# Reading a nanobody interface with a Pseudomonas DUF1652 protein

The target, a DUF1652 domain-containing protein from Pseudomonas: MMTISFQEARQIIELSFVPLACECKEEEQGITVRLFHAQSGEPQLVVTAIAPERYASIRAISQLVLEIRQELSVAKLRKQMSYSL

The starting binder, a nanobody (VHH): EVQLVESGGGLVQPGGSLRLSCAASGFTFNNLFDSWVRQAPGKGLEWVATIIVVGSRADYVDSVKGRFTISRDNAKKSLYLQMNSLRAEDTAVYYCAKDYYDDYNNAGVYRGQGTLVTVSS

Structure prediction before any mutation:
Amino acid sequence: MMTISFQEARQIIELSFVPLACECKEEEQGITVRLFHAQSGEPQLVVTAIAPERYASIRAISQLVLEIRQELSVAKLRKQMSYSL
Amino acid sequence: EVQLVESGGGLVQPGGSLRLSCAASGFTFNNLFDSWVRQAPGKGLEWVATIIVVGSRADYVDSVKGRFTISRDNAKKSLYLQMNSLRAEDTAVYYCAKDYYDDYNNAGVYRGQGTLVTVSS
């Protein structure tokens, strides 16, 4: 099993959401990923308590990125429906 | 319309080799991960390999390590799976999968229709 360093995983994760800005903060039990608009700083999503195994390999990172992108889509839809009423 | 078309499947004896290809048409989205997944008769989907588009790092399921190689031609945006030392348990329909995302954070995965690999005496 190939293992990826945190620094490599962070680079891949942060690249995965361009043009959104992404910050990966290392914590004792894993990471927190913050997504926000790069120019305004408007927060878009925060995912906390991401366990180390979720970013320890290319496979794991690809699944994590997809899940976060899907959460962004759900959050966007909820916001749009709130405004449409 | 986005289409992913796998090719290169067929009937091969144990110990043989095949090279699978995946061609994309109508695919204009951003893409970071390319994958091969397979489905053996009567089984669920099994992940086989993933390659990151930038930097060519790859990962494989343990059962194919050392026998299969995922690769990508970045100029042609073609995806390949070189399968060596094939075994009966490798018999499956093989699918390529590509992630996509756009500037509005719409995202998902496209999967092709598959190519059959049969490993049999």
């Amino acid at each position: 099993m190939m293992t990826i360093s945190f620094q490599e995983a962070r680079q891949i994760i942060e690249l995965s959401f361009v043009p959104l800005a992404c910050e990966c903060k290392e914590e004792e039990q894993g990471i927190t990923v913050r997504l926000f608009h790069a120019q305004s700083g408007e927060p878009q999503l925060v995912v906390t308590a991401i366990a180390p195994e979720r970013y320890a390999s290319i496979r794991a990172i690809s699944q994590l990125v997809l899940e976060i992108r899907q959460e962004l889509s759900v959050a966007k839809l909820r916001k749009q429906m709130s405004y449409s009423l | 319309e986005v289409q992913l078309v796998e090719s290169g499947g067929g009937l091969v004896q144990p110990g043989g080799s095949l090279r699978l290809s995946c061609a994309a048409s109508g695919f204009t989205f951003n893409n970071l991960f390319d994958s091969w997944v397979r489905q053996a008769p009567g089984k669920g989907l099994e992940w086989v390999a993933t390659i990151i588009v930038v930097g060519s790092r790859a990962d494989y399921v343990d059962s194919v390590k050392g026998r299969f190689t995922i690769s990508r031609d970045n100029a042609k945006k073609s995806l390949y799976l070189q399968m060596n030392s094939l075994r009966a348990e490798d018999t499956a329909v093989y699918y390529c999968a590509k992630d996509y995302y756009d500037d509005y954070n719409n995202a998902g995965v496209y999967r092709g229709q598959g190519t059959l690999v049969t490993v049999s005496s």

The site is mostly helical. The target offers hydrophobic side chains, including Ile12, Leu15, Ile58, Val65 and Leu66, alongside charged Glu8, Arg59, Arg69 and Lys76. Numbering runs sequentially along each chain and follows no antibody scheme.

All structures and binding effects here are computed, and none is measured. Each trial makes replacements in the incumbent, the best design so far, which stays in place unless the variant outranks it.

## Trial 1

Could D99E and N105G weaken the interaction with the target?

Result: Unlikely; predicted binding stays similar, and the incumbent remains. In CDR3, Asp99 forms a salt bridge with target Arg69, whereas the longer Glu99 rests against target Ser62. Gly105 gives up contact with target Leu72 but keeps the backbone hydrogen bond to target Ser73, which needs no side chain. A new contact between binder Ala107 and target Gln70 may offset the losses.

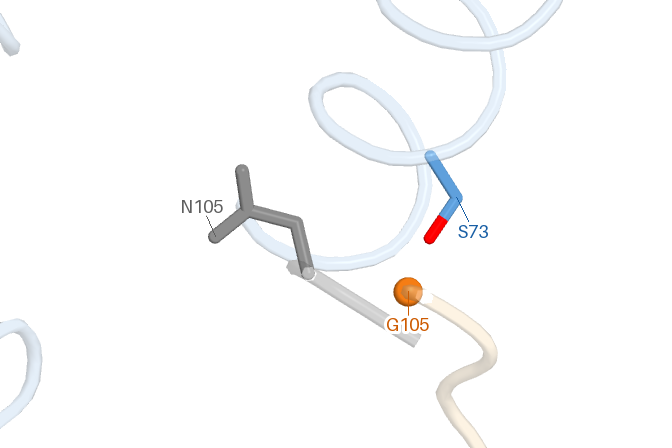
N105G near target Ser73, with the old binder laid onto the new pose (old side chain gray, new orange, target residues blue). In every panel, a dashed line is a polar contact in that particular model; the text counts only contacts that most of the models share.

## Trial 2

If L32Q, F33L and D59W are made, would you expect a stronger or weaker binder?

Result: Much weaker, by prediction. In the incumbent's CDR1, Leu32 touches target Ser16, and Phe33 nestles among target Ile12, Ile58, Ile61, Ser62 and Val65. In CDR2, Asp59 hydrogen-bonds to target Ser57. The variant cannot be placed reliably, but leucine may underfill the ring's space, and tryptophan may crowd a polar spot.

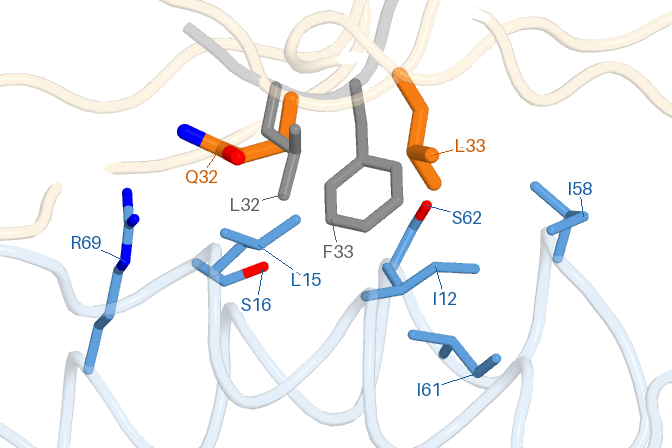
F33L and L32Q, with target Ile12, Ser16, Ile58 and Ser62.

## Trial 3

How would you characterise the effect of D59K and Y101A on binding?

Result: Very unfavourable; predicted binding falls sharply, and no dependable complex emerges. Lysine reverses the binder's charge beside target Ser57, while alanine removes the CDR3 ring that lies against target Arg69. Either change could be responsible.

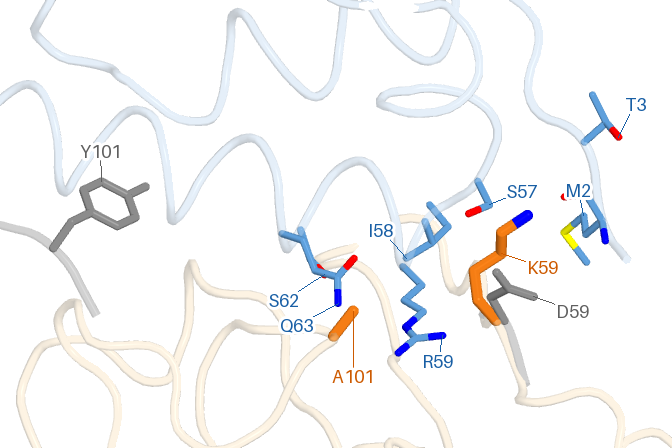
Y101A and D59K laid onto the earlier design's pose, with target Ser57, Ile58 and Arg59.

## Trial 4

Could I52L, D59R and Y101H weaken the interaction?

Result: Yes, the prediction is for much weaker binding. The incumbent's Ile52, in CDR2, sits against target Ile12 and Ile58, and leucine branches differently. Histidine offers target Arg69 a smaller ring. The variant's placement is uncertain, but binder position 59 again turns positive, and nearby target Arg59 may repel it.

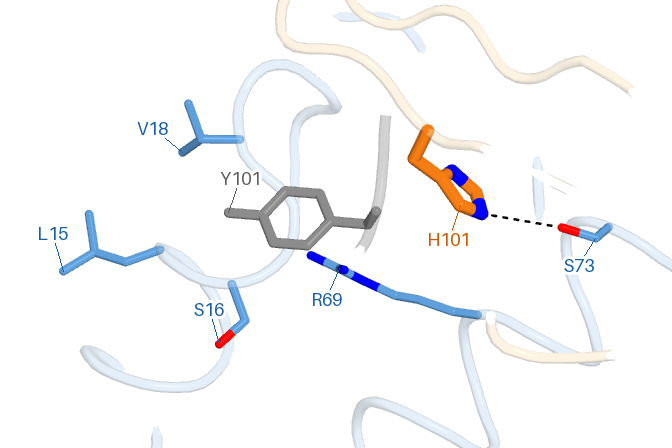
Y101H, with target Leu15, Ser16, Val18, Arg69 and Ser73.

## Trial 5

With N105G, G108V and V109D, would you call the binder stronger or weaker?

Result: Weaker in the prediction, with no trustworthy bound structure. In the incumbent's CDR3, Val109 leans on target Leu66 and Gly108 grazes it. Since N105G is tolerated in trial 1, suspicion falls on the charge of Asp109 beside a hydrophobic side chain, or on the bulk of Val108.

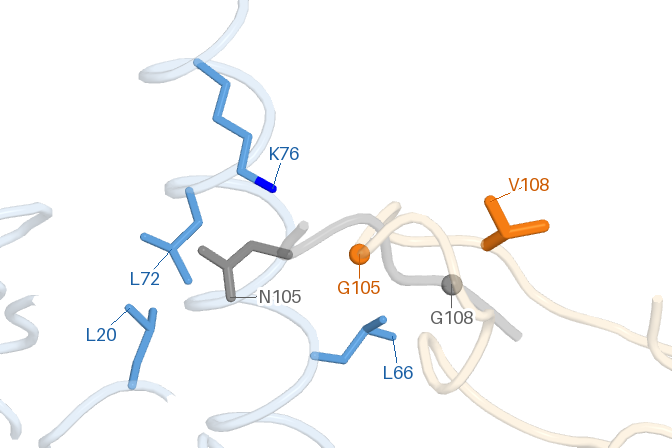
N105G and G108V, with target Leu20, Leu66, Leu72 and Lys76.

## Trial 6

What effect do V54T, D59E and D103G have on binding?

Result: Favourable; predicted binding improves, and this variant becomes the incumbent. Binder Glu59 keeps the hydrogen bond to target Ser57 and adds bonds to the backbone of target Ile58 and Arg59. These begin a helix, where exposed amide groups suit a carboxylate.

Binder position 54, in CDR2, has no steady contact before or after. In CDR3, Gly103 skims target Val18, Pro19 and Leu20, while Asn105 loses target Leu72. No single replacement can take the credit.

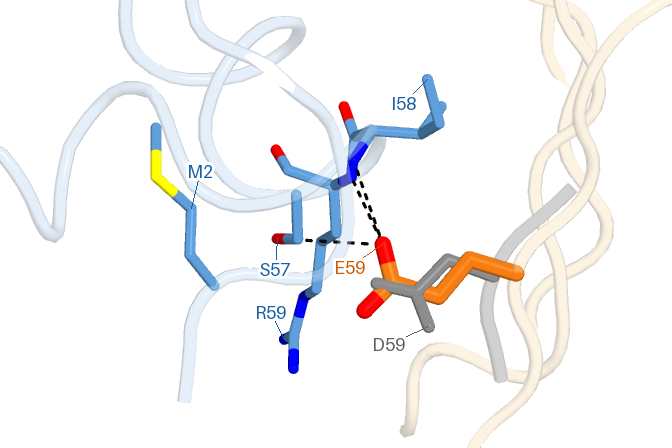
D59E, with target Met2, Ser57, Ile58 and Arg59.

## Trial 7

Could F33L, R57K and Y101V weaken the interaction?

Result: Yes, a large loss is predicted, and the binder finds no convincing position. In the incumbent, CDR2's Arg57 pairs with target Glu8 and bonds to the backbone of target Thr3, while Tyr101 contacts target Phe17 and Arg69. Lysine keeps the charge with less hydrogen-bonding capacity. Removing the rings of binder Phe33 and Tyr101 together plausibly costs considerable packing.

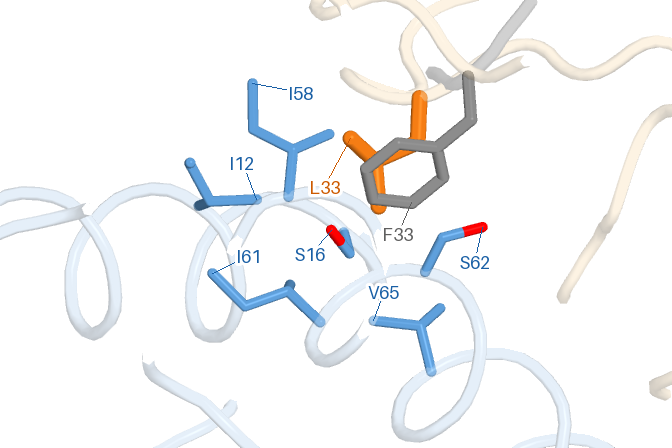
F33L, with target Ile12, Ile58, Ile61, Ser62 and Val65.

## Trial 8

If N30R and E59D are made, is the binder stronger or weaker?

Result: Stronger, by prediction, and both replacements carry forward. In CDR1, Asn30 has no lasting contact, but the longer Arg30 reaches the backbone of target Leu15 with a hydrogen bond. Binder Leu32 now touches that leucine too. The restored Asp59 still bonds to target Ser57 and the backbone of target Arg59. The added CDR1 contacts may explain the gain, though neither replacement is tested alone.

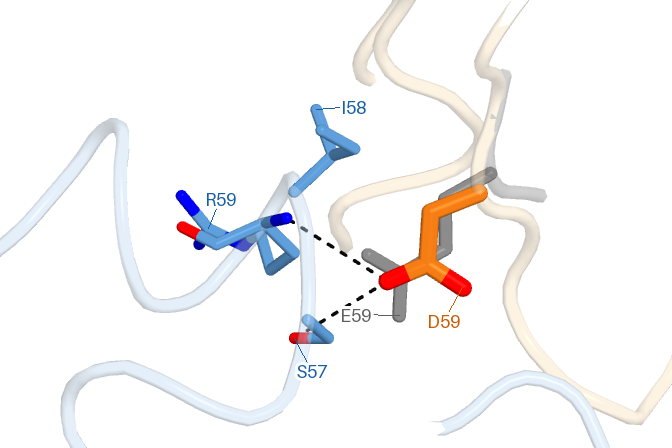
E59D, with target Ser57, Ile58 and Arg59.

## Trial 9

How would you characterise the effect of I52L, D99E and G103D?

Result: Unfavourable; modelled binding suffers. Binder Leu52 retains target Ile12 and Ile58, Glu99 exchanges the salt bridge with target Arg69 for contact with Ser62, and Asp103 presses on target Pro19. Elsewhere, binder Phe33 loses target Val65 and binder Tyr101 loses target Phe17. A charge against a nonpolar loop and looser aromatic packing may both contribute.

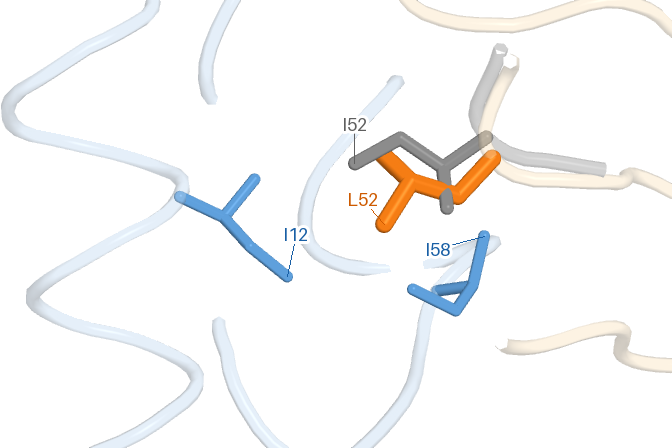
I52L, with target Ile12 and Ile58.

## Trial 10

Could Y104E and G108I weaken the interaction?

Result: Yes, binding is expected to weaken greatly. In CDR3, Tyr104 lies against target Lys76, which Glu104 only brushes despite its complementary charge. Ile108 loses glycine's faint contact with target Leu66. These small changes hardly explain so large a drop; perhaps the loop needs glycine's backbone freedom at 108.

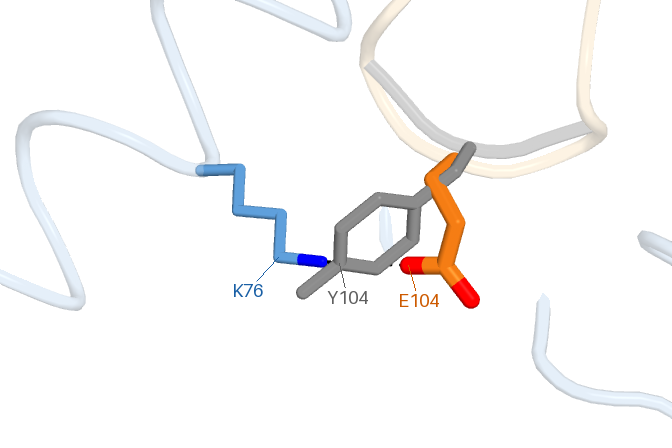
Y104E, with target Lys76.

## Trial 11

Would T50Y with G103A make a stronger or weaker binder?

Result: Far weaker in the prediction, with no reliable arrangement of the complex. The incumbent's small Thr50, in CDR2, fits against target Ile58, where a tyrosine ring may lack room. Alanine adds little bulk at binder position 103, although it could restrict the loop.

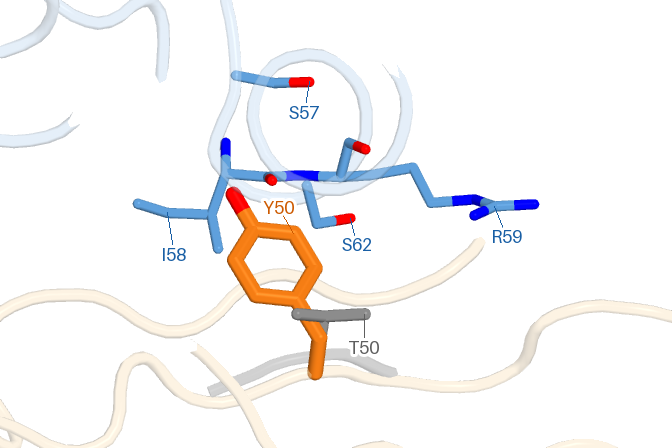
T50Y laid onto the earlier design's pose, with target Ser57, Ile58, Arg59 and Ser62.

## Trial 12

What is the effect of L32I, R57L and V109I on binding?

Result: Neutral; predicted binding is about the same, so the incumbent stays. Binder Ile32 keeps target Leu15 but loses Ser16, and Ile109 preserves the hydrophobic contact with target Leu66. Binder Leu57 leaves target Glu8 and Ile58 for Met2, while binder Asp59 shifts from target Ser57 to Met1 and Met2. These contacts with the target's N terminus may compensate for the missing salt bridge.

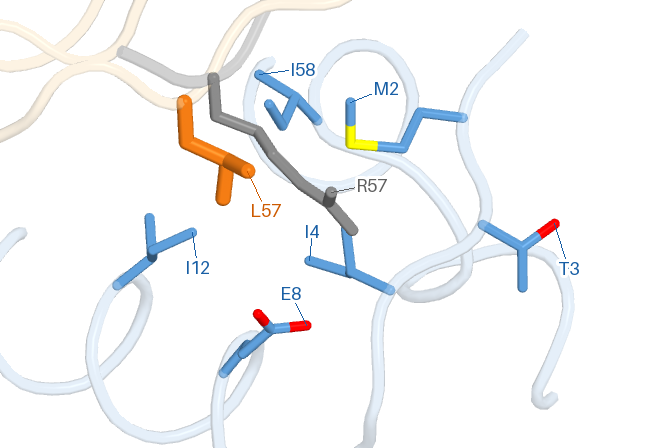
R57L, with target Met2, Glu8 and Ile58.

## Trial 13

Could Y100D and G108Y weaken the interaction?

Result: Yes, weaker binding is predicted. In CDR3, Tyr100 only grazes target Arg69, as Gly108 does target Leu66, and neither successor holds a steady contact. Direct contacts explain little, so an altered loop shape is a possible cause.

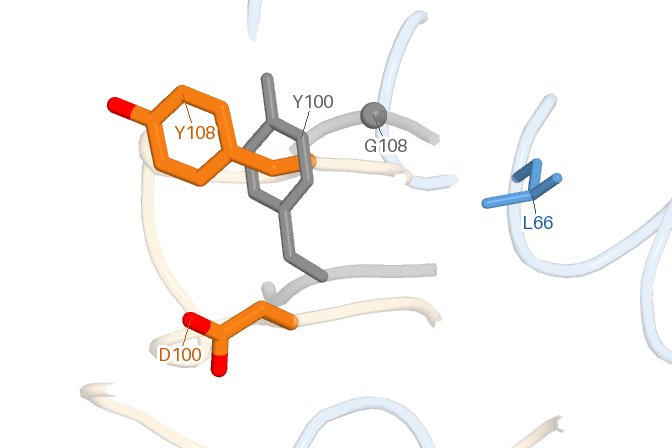
Y100D and G108Y, with target Leu66.

## Trial 14

If Y101F, N106G and A107P are made, would you expect stronger or weaker binding?

Result: Weaker, as modelled. In CDR3, Phe101 keeps tyrosine's partners and adds target Leu72, Gly106 brushes target Ser73, and Pro107 touches target Gln70 as well as Arg69. However, binder Asn105 loses its packing and backbone hydrogen bond with target Ser73. Glycine and proline may reshape the backbone at a cost that the extra contacts cannot repay.

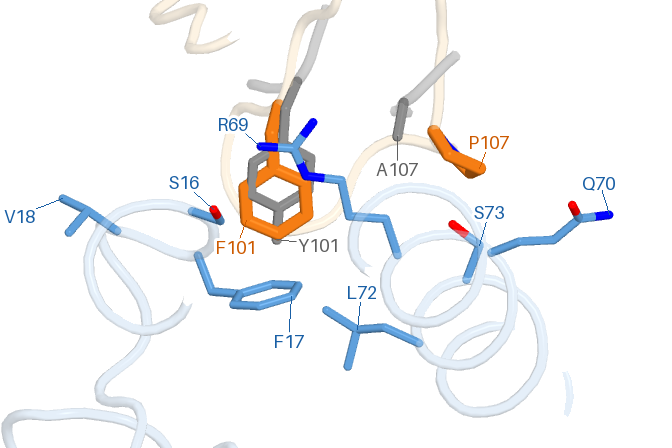
Y101F and A107P, with target Phe17, Arg69, Gln70, Leu72 and Ser73.

## Trial 15

How would you characterise the effect of R57S and D99Q?

Result: Strongly unfavourable for predicted binding. Binder Ser57 keeps target Ile58 but loses the salt bridge to target Glu8. Binder Gln99 touches target Leu66 and hydrogen-bonds to target Arg69 and the Ser62 backbone, but carries no charge. Trials 1 and 12 each tolerate losing one of these salt bridges, so losing both may be what matters.

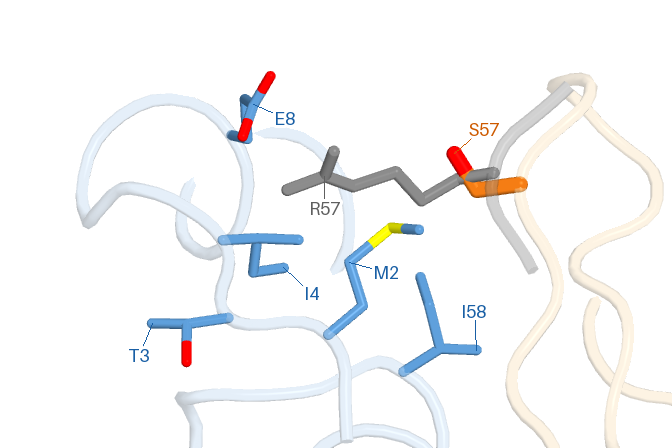
R57S, with target Met2, Ile4, Glu8 and Ile58.

## Trial 16

Could L32Y and Y104G weaken the interaction?

Result: Unlikely; they are predicted to strengthen it, and both enter the incumbent. In CDR1, Tyr32 keeps target Leu15 and Ser16, reaches target Arg69 and hydrogen-bonds to the backbone of target Val18. A ring tipped with a hydroxyl suits this mixed surface. Binder Gly104 gives up contact with target Lys76. The contacts point to Tyr32, although added flexibility in CDR3 could also help.

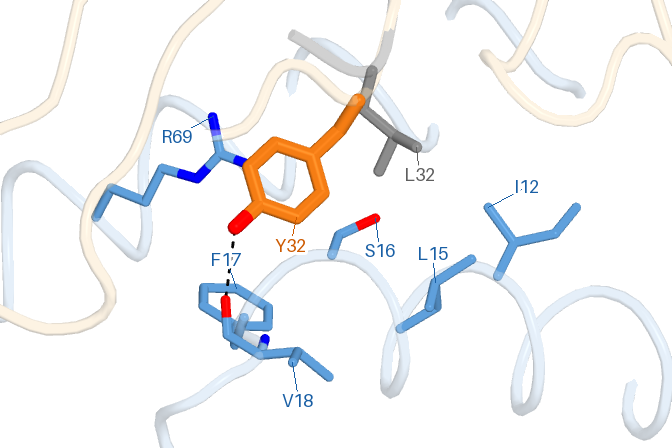
L32Y, with target Leu15, Ser16, Val18 and Arg69.

## Trial 17

With D99E, G103E and N105D, would you call the binder stronger or weaker?

Result: Much weaker, by prediction. Binder Glu99 again leaves target Arg69 for Ser62, Glu103 has no steady partner, and Asp105 keeps its backbone bond to target Ser73 but loses Lys76. Binder Tyr32 also loses target Val18 and Arg69, and Tyr101 loses target Phe17. Because D99E is tolerated in trial 1, the added CDR3 charges may be what unsettles the rings.

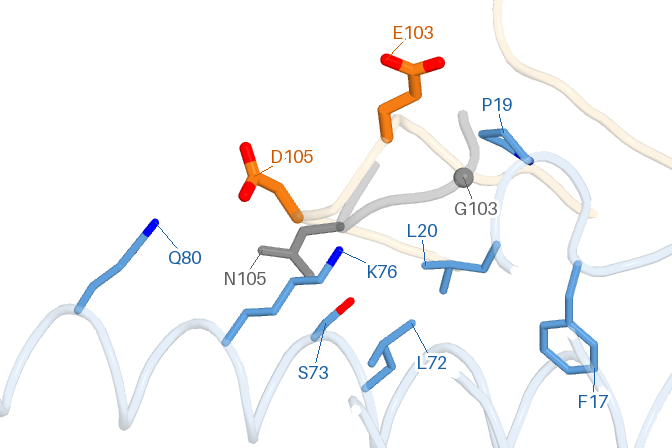
N105D and G103E, with target Phe17, Pro19, Leu20, Ser73 and Lys76.

## Trial 18

What effect do T50H and R57Y have on binding?

Result: Very unfavourable; computed binding drops steeply. Binder His50 bonds to target Ser62 in place of threonine's packing against Ile58. Binder Tyr57 lies on target Ile12 and Ile58 without the salt bridge to Glu8. Binder Phe33 loses target Ile58, and binder Asp59 and Asn105 lose their bonds to target Ser57 and Ser73, suggesting that the new rings displace the wider interface.

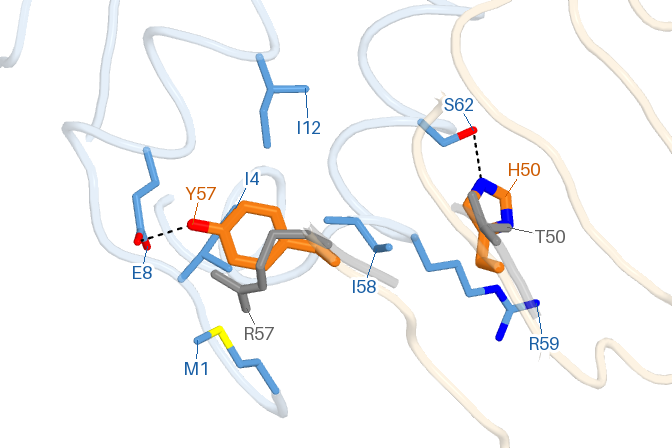
R57Y and T50H, with target Glu8, Ile12, Ile58 and Ser62.

## The final design

The best design comes from trial 16 and is predicted to bind far better than the start, with a confidently modelled interface. It carries N30R, L32Y, V54T, D103G and Y104G, with position 59 back at aspartate.

Its sequence: EVQLVESGGGLVQPGGSLRLSCAASGFTFRNYFDSWVRQAPGKGLEWVATIIVTGSRADYVDSVKGRFTISRDNAKKSLYLQMNSLRAEDTAVYYCAKDYYDGGNNAGVYRGQGTLVTVSS

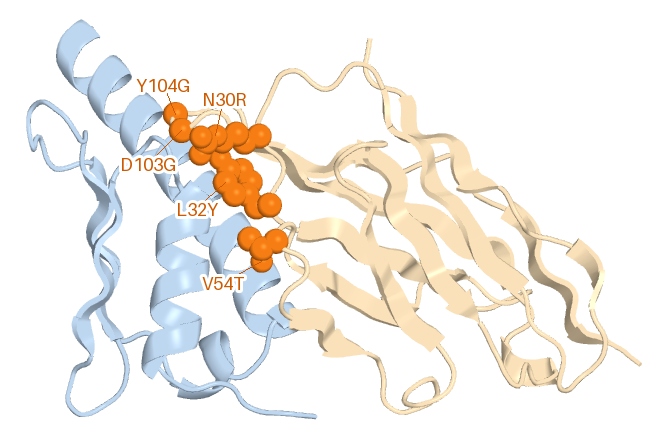
The whole final complex, with the target pale blue, the binder pale orange and side chains that differ from the start as orange spheres.

## What this target wants from a binder

The predictions favour close hydrophobic packing around target Ile12 and Ile58, supplied by the binder's aromatic Phe33, aliphatic Ile52 and small Thr50. Nearby, framework Trp47 rests on target Arg59, and an acid at binder position 59 suits the helix start beside target Ser57. Binder Arg57 and Asp99 supply complementary charges to target Glu8 and Arg69, and keeping at least one of these pairs appears important.

Along target Leu15 to Val18, the favoured design places a long Arg30, which finally rests on Val18, and the rings of Tyr32 and Tyr101, which also meet target Arg69. Its CDR3 offers a backbone bond from position 105 to target Ser73, a branched hydrophobic residue at 109 for target Leu66, and glycines at 103, 104 and 108.

Because replacements come in groups, the warnings are inferences. In the binder, the predictions disfavour positive or bulky residues at 59, rings at 50, smaller side chains at 33 and 101, bulk at 108 and extra acidic residues in CDR3.